Scientist: How does a small protein grip a helical surface where greasy side chains lie among charges of both signs? That is the problem posed by this site on a DUF6285 domain-containing protein from Azospirillaceae.

The target sequence is MTPELPDAGNLLETALNSLRTDLLPYLPDHARYTGLMVANALSIALRDLRAEPARAEMEAAMTRLIGRNDATTLCRAIQAGRFDAPDHDSALRLNLLLITKARLSINNPKALG

The starting design, a 90-residue minibinder, is MKLDDLFKEKGFKSMSRPIYFKALLLVEAISNNNFGSPKVTVSFTDEKGRKVIVEFDKEKNKVRIILKNGDKEISVEMPYEEFKKELGLI

A model of the two together, with the target as the first chain:
């Protein structure tokens, strides 16, 4: 079900896409640098706006696995076999997937489709 | 999961934790491949000397998973979008 109200992220993404597609190619030379700076600022604001929920989910997933938010410790724990018992396999897979989705949503959202 | 079934049939349990972990890391590496390297590869050797190689071929848009155990080698290849579905990312 689609949200009834546009959120700030959707508004920023629409503005950025419109700027890149409909405005930037047609700017006179003296305005082109300013247009690029505006596009960059919108891109940074959009990533910052969307990063907080994703970071929270990633932190929750790490905390469920090892009791703290530390990717290096999680990697070492996996390699040391901490999660090798059959009862732990599904929880590890689920939380690794959640961490990866959160990281992609921040850094490369198009990878999620 | 198709990958889990294939590895189970070949005598490997459900996709081992290093394999699944490296497969997810490969997706991130592919997503960060801003300079367009034709292949992106991640690998791991476990404590028993078994080697896992997961590689992406950009031109074919396919992922290949290779397991090496001594002289024996098993591989699975699939389209990148199917690979992401198998991991649960899409």
């Amino acid at each position: 079900m689609t949200p009834e109200l546009p959120d700030a992220g959707n508004l920023l993404e629409t503005a950025l896409n419109s700027l890149r597609t409909d405005l930037l190619p047609y700017l006179p030379d003296h305005a082109r640098y300013t247009g690029l700076m505006v596009a960059n600022a919108l891109s940074i604001a959009l990533r910052d706006l969307r990063a907080e929920p994703a970071r929270a989910e990633m932190e929750a997933a790490m905390t469920r696995l090892i009791g703290r938010n530390d990717a290096t410790t999680l990697c070492r724990a996996i390699q040391a076999g901490r999660f090798d018992a059959p009862d732990h396999d599904s929880a590890l897979r689920l939380n690794l997937l959640l961490i990866t989705k959160a990281r992609l949503s921040i850094n490369n959202p198009k990878a999620l489709g | 999961m198709k990958l889990d079934d294939l590895f189970k049939e070949k005598g490997f349990k459900s996709m081992s934790r290093p394999i699944y972990f490296k497969a997810l890391l490969l997706v991130e590496a592919i997503s960060n491949n801003n300079f367009g390297s034709p292949k992106v590869t991640v690998s791991f050797t476990d404590e028993k000397g078994r080697k896992v190689i997961v590689e992406f071929d950009k031109e074919k848009n396919k992922v290949r998973i290779i397991l090496k155990n001594g002289d024996k080698e098993i591989s699975v290849e699939m389209p990148y979008e199917e690979f992401k579905k198998e991991l649960g990312l899409i």

Colleague: Every structure and binding effect here is a computed estimate, not a measurement. The binder's second helix lays Tyr20, Phe21 and Leu24 around target Leu96. On either side, its Arg17 pairs with target Asp84 and Asp89, and its Glu28 with target Arg103. The binder's tail adds nonpolar contacts through Leu89 and Ile90.

Scientist: Which way does binding move with Y20K+E28L+I90T?

Colleague: Downward, in the prediction. In the starting binder, Tyr20 rests on target Arg93 and Leu96, Glu28 forms its salt bridge, and Ile90 meets target Leu112. The mutant has no reliable placement, so its contacts are unknown. Leucine cannot pair with arginine, but the other substitutions could matter as much.

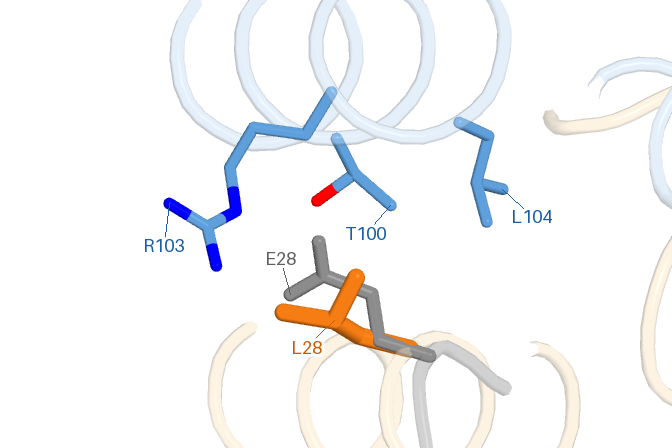
E28L overlaid on the earlier pose near target Thr100, Arg103 and Leu104, with the old side chain gray, the new orange and target residues blue. The close-ups each come from a single predicted structure, whose polar contacts are dashed; only those that persist from model to model count as bonds in the text.

Scientist: What is your verdict on D4E+S14D+P18R?

Colleague: Very favourable; predicted binding rises sharply. Binder Pro18 has no lasting contact, whereas Arg18 forms a salt bridge with target Asp84 and a hydrogen bond to the Gln79 backbone. Binder Asp14 only grazes the target, and Glu4 loses Asp4's salt bridge to target Arg93. That arginine also trades a hydrogen bond from binder Met15 for one from Ser16, and gains contact with Phe7. Arg18 is the likeliest contributor, though it is not isolated. All three substitutions enter the working design.

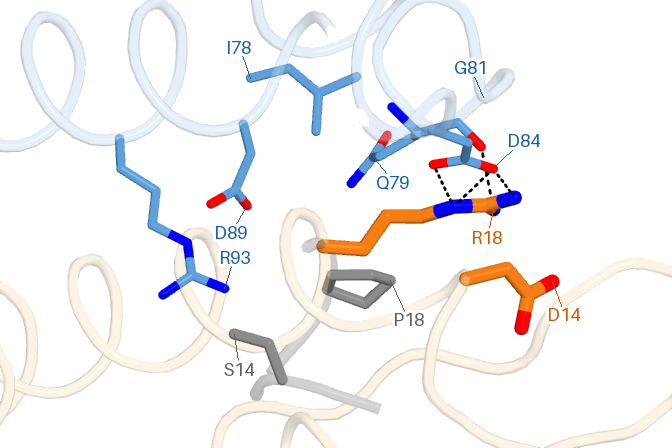
P18R and S14D near target Gln79, Asp84 and Arg93.

Scientist: Where does N61D+L89V stand against that working design?

Colleague: Far behind in predicted binding. Binder Leu89 sits against target Leu97, Thr100 and Leu112, while the shorter valine merely skims that area. Binder position 61 has no steady contact either way. I suspect lost packing, although the added charge could act indirectly.

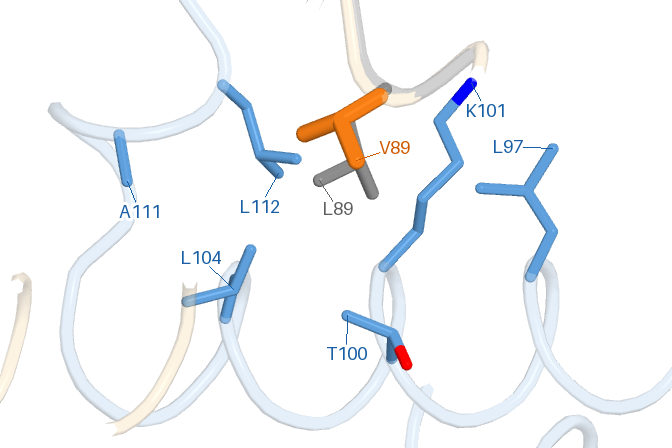
L89V among target Leu97, Thr100 and Leu112.

Scientist: Would E28D+N32R+L89W make the complex more or less stable?

Colleague: Much less stable, by prediction, with no dependable pose. The substitutions shorten the binder's acid facing target Arg103, replace Asn32, which hydrogen-bonds to target Asn108, and put a bulky ring in place of binder Leu89. Crowding at the tail is one possible cause.

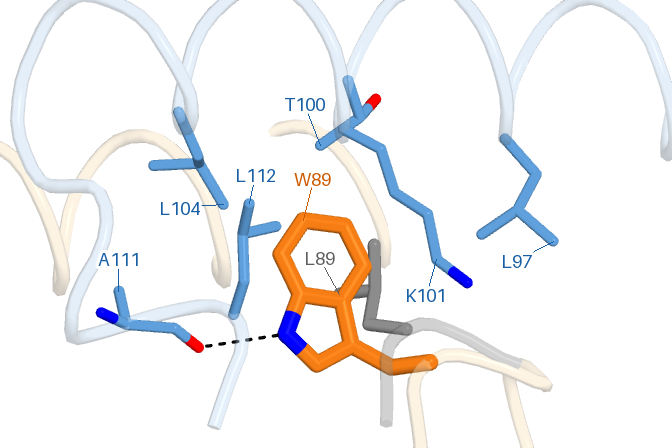
L89W near target Leu97, Thr100 and Leu112.

Scientist: Does E28L+S31D+I90D outperform the working design?

Colleague: No, it is predicted to bind far worse, and its position is uncertain. The binder gives up Glu28's charge and gains acids where Ser31 meets target Asn108 and Ile90 meets target Leu112. A carboxylate is costly to bury against leucine, which may add to the loss.

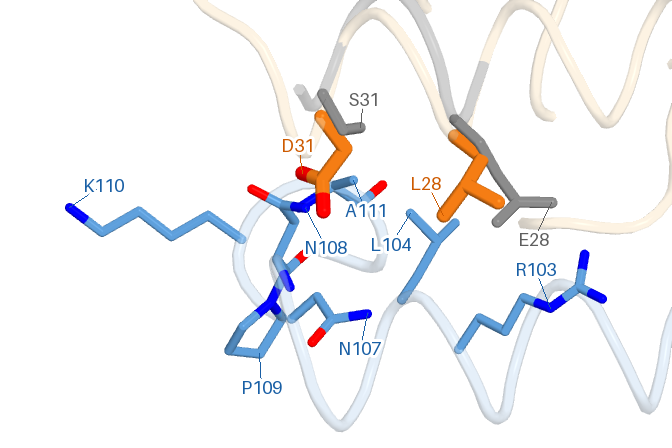
E28L and S31D overlaid on the earlier pose near target Arg103 and Asn108.

Scientist: Should I prioritize R17L+Y20D+K84N?

Colleague: No, expected binding falls steeply. Binder Arg17 pairs with target Asp89 and hydrogen-bonds to the backbone of Phe83 and Asp84; a leucine side chain can do neither. Also replaced are binder Tyr20 and Lys84, which bonds to the backbone of target Ala111. With no convincing pose, I cannot separate these losses.

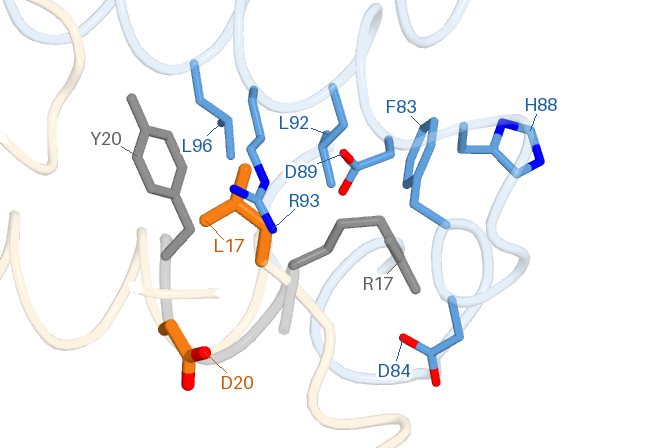
R17L and Y20D overlaid on the earlier pose near target Asp89, Arg93 and Leu96.

Scientist: Which direction does R17Q+K22R+K84I take binding?

Colleague: Sharply downward in the model, which finds no settled arrangement. Glutamine at binder position 17 can donate hydrogen bonds but has no charge for target Asp89. Isoleucine cannot reproduce Lys84's side-chain bonding to target Ala111. Binder Lys22 only brushes target Gln79, making its replacement a less obvious suspect.

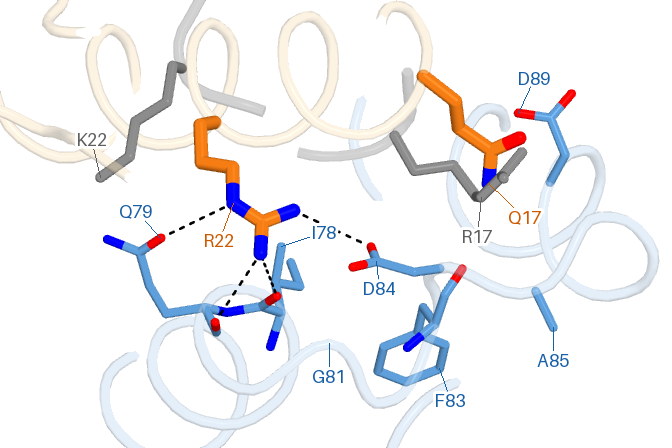
R17Q and K22R near target Gln79, Asp84 and Asp89.

Scientist: How do you judge Y20D+N32T?

Colleague: Strongly unfavourable for predicted binding, despite a new salt bridge from binder Asp20 to target Arg93. The aspartate loses tyrosine's contact with target Leu96 and lies near the like-charged Asp89. Binder Thr32 touches target Asn107 instead of bonding to Asn108, and other contacts rearrange around Arg93. The new ion pair apparently cannot repay those changes.

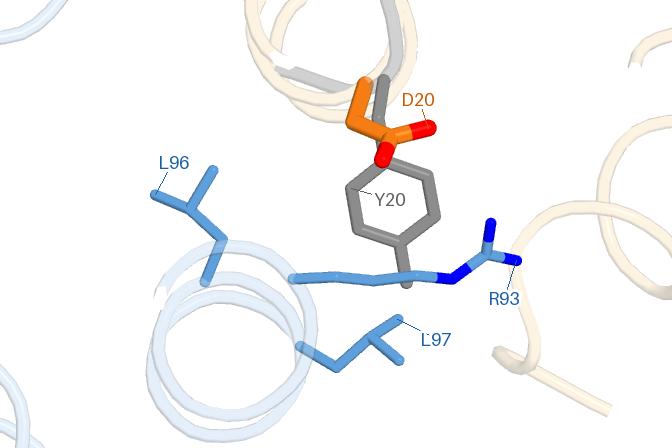
Y20D beside target Arg93, Leu96 and Leu97.

Scientist: How does R17Y+Y20I+L87S compare with the working design?

Colleague: It is expected to trail badly and has no trustworthy pose. The binder loses Arg17's charge beside target Asp89 and Tyr20's broad ring against target Arg93 and Leu96. Either seems more important than binder Leu87's glancing contact with target Leu97.

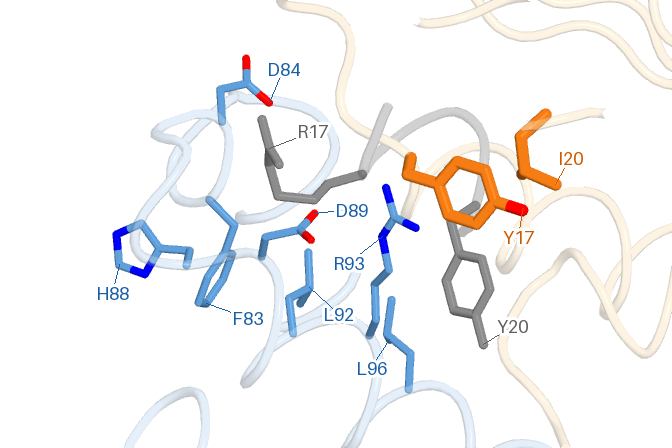
R17Y and Y20I overlaid on the earlier pose near target Asp89, Arg93 and Leu96.

Scientist: What would L24I+V27I do to the stability of the complex?

Colleague: Lower it greatly, according to the prediction. Binder Leu24 nestles against target Leu96, Leu97 and Thr100, while Val27 just reaches target Leu104. Both positions stay hydrophobic, yet no clear pose emerges. Shape may be the issue: isoleucine branches closer to the backbone than leucine and is larger than valine.

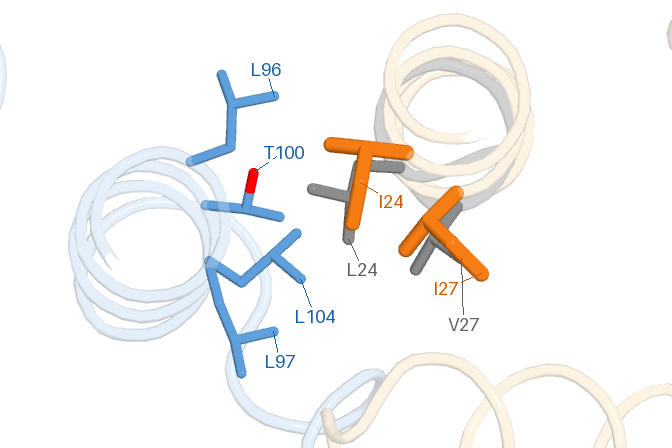
L24I and V27I facing target Leu96, Leu97, Thr100 and Leu104.

Scientist: Is it fair to say F7Y+K22E+E28D beats the working design?

Colleague: No, its modelled binding is much weaker. Binder Asp28 keeps the salt bridge with target Arg103 but loses glutamate's contact with Thr100. Binder Tyr7 meets target Arg93 more loosely than phenylalanine does, Glu22 has no steady partner, and Leu24 slips off target Leu97. Keeping the charge pair is not enough here, perhaps because the surrounding fit loosens.

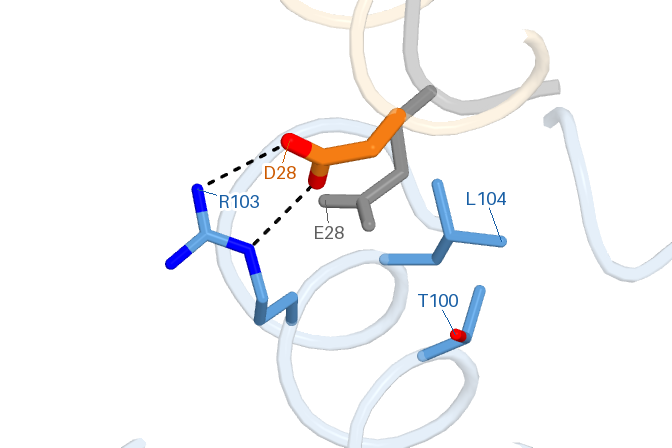
E28D beside target Thr100, Arg103 and Leu104.

Scientist: Does E28I+L87V deserve priority?

Colleague: No, predicted binding drops a long way, and the placement is unreliable. Binder Leu87 has only a slight hold on target Leu97 to lose. I therefore suspect Ile28, which offers target Arg103 no countercharge, though valine could also disturb the binder's third helix.

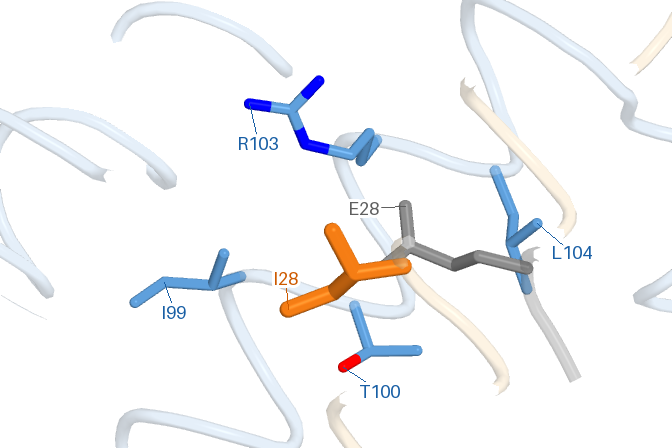
E28I near target Thr100, Arg103 and Leu104.

Scientist: Where does binding go with D14K+R17Y+F21T?

Colleague: Far down, as modelled. Binder Tyr17 still touches target Leu92 and hydrogen-bonds to Asp84, but the salt bridge with Asp89 is gone. Binder Phe21 covers target Cys75, Ile78 and Leu96, whereas threonine scarcely reaches Leu96. Binder Lys14, like the aspartate it replaces, hardly contacts the target, and Arg18 loses its bond to target Gln79. Lost charge and lost nonpolar cover probably both count.

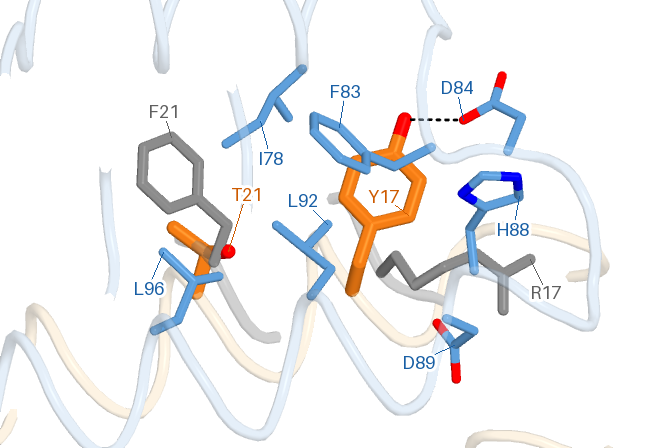
R17Y and F21T near target Ile78, Asp84, Asp89 and Leu96.

Scientist: What verdict does F21R+L89M get?

Colleague: Very unfavourable in the prediction, with no well-defined complex. Arginine brings a charge to the spot where binder Phe21 covers target Cys75, Ile78 and Leu96. That seems a harsher change than methionine for binder Leu89, but their effects are not separated.

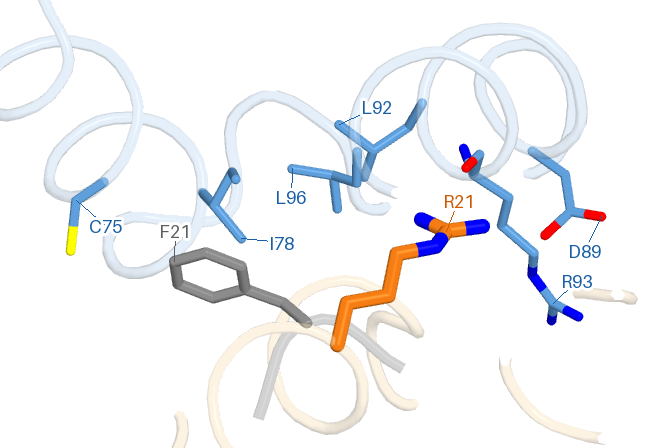
F21R overlaid on the earlier pose near target Cys75, Ile78 and Leu96.

Scientist: Is E28W+N32T ahead of the working design or behind it?

Colleague: A long way behind in computed binding. Binder Trp28 leans on target Arg103, but lacks glutamate's salt bridge and its contact with Thr100. Binder Thr32 loses the bond to target Asn108, while Phe7 and Ser16 let go of target Arg93. A large ring seems unable to make up for the missing polar contacts.

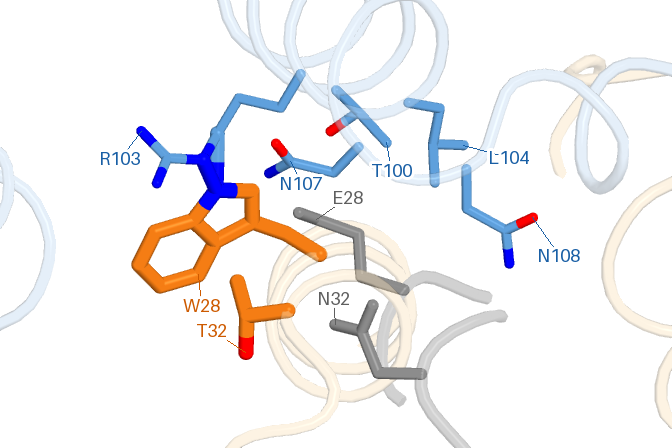
E28W and N32T near target Arg103, Asn107 and Asn108.

Scientist: Would the complex be more or less stable with Y20L+L24N+E28S?

Colleague: Far less stable, the model suggests, without settling on a pose. Along one face of the binder helix, Tyr20 loses its ring, Leu24 turns polar opposite target Leu96 and Leu97, and Glu28 loses the length and charge that suit target Arg103. Any of these could weaken the grip.

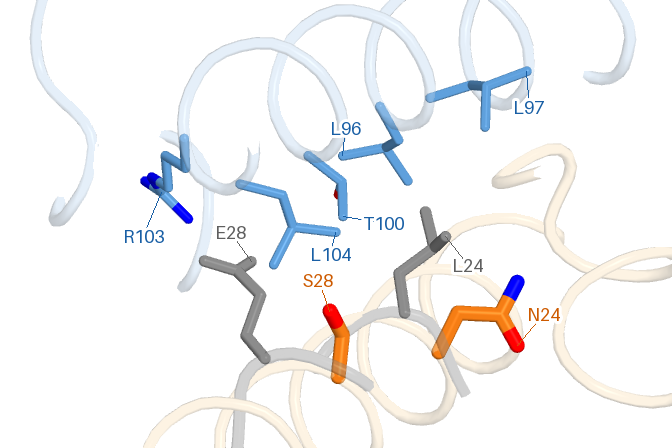
L24N and E28S overlaid on the earlier pose near target Leu96, Thr100 and Arg103.

Scientist: Does L6F+R17K outperform the working design?

Colleague: Yes, it is predicted to bind better, and both substitutions are kept. Binder Lys17 preserves arginine's salt bridge with target Asp89 and its backbone bonds to Phe83 and Asp84. It adds a bond to the Ala85 backbone, packs against Asp84, and no longer puts a positive charge close to target Arg93. Binder Phe7 loses contact with that arginine. Lysine's compact charged tip may fit this site better, although Phe6, with no steady target contact, could help indirectly.

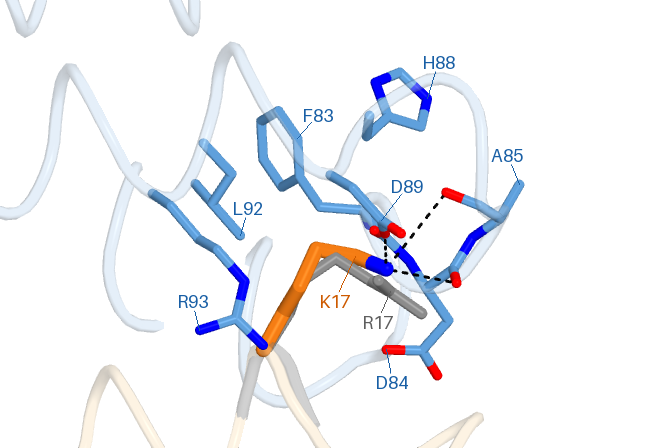
R17K among target Phe83, Asp84, Ala85, Asp89 and Arg93.

Scientist: Which design is best overall?

Colleague: The one carrying D4E+L6F+S14D+R17K+P18R. It has a confidently modelled interface and far better predicted binding than the start.

Its sequence is MKLEDFFKEKGFKDMSKRIYFKALLLVEAISNNNFGSPKVTVSFTDEKGRKVIVEFDKEKNKVRIILKNGDKEISVEMPYEEFKKELGLI

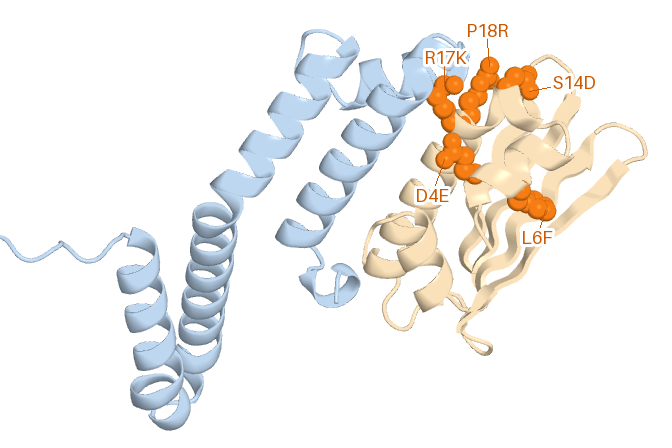
The whole final complex, with the target pale blue, the binder pale orange and side chains that differ from the start as orange spheres.

Scientist: So what does this target want from a binder?

Colleague: The predictions favor positive charges at binder positions 17 and 18: lysine for target Asp89 and the nearby backbone, and arginine for target Asp84 and Gln79. They favor a nonpolar centre of Tyr20, Phe21 and Leu24 around target Leu96, followed by Glu28, long enough to lie on target Thr100 while pairing with Arg103. At the binder's tail, Leu89 and Ile90 cover target Leu97, Thr100 and Leu112, supported by Lys84's bond to target Ala111.

They argue against neutralizing binder position 17, shortening or neutralizing Glu28, putting small polar or charged groups in the centre, and assuming that hydrophobic side chains are interchangeable at 24 or 89. Since every mutant combines substitutions, these preferences are inferences from the overall pattern.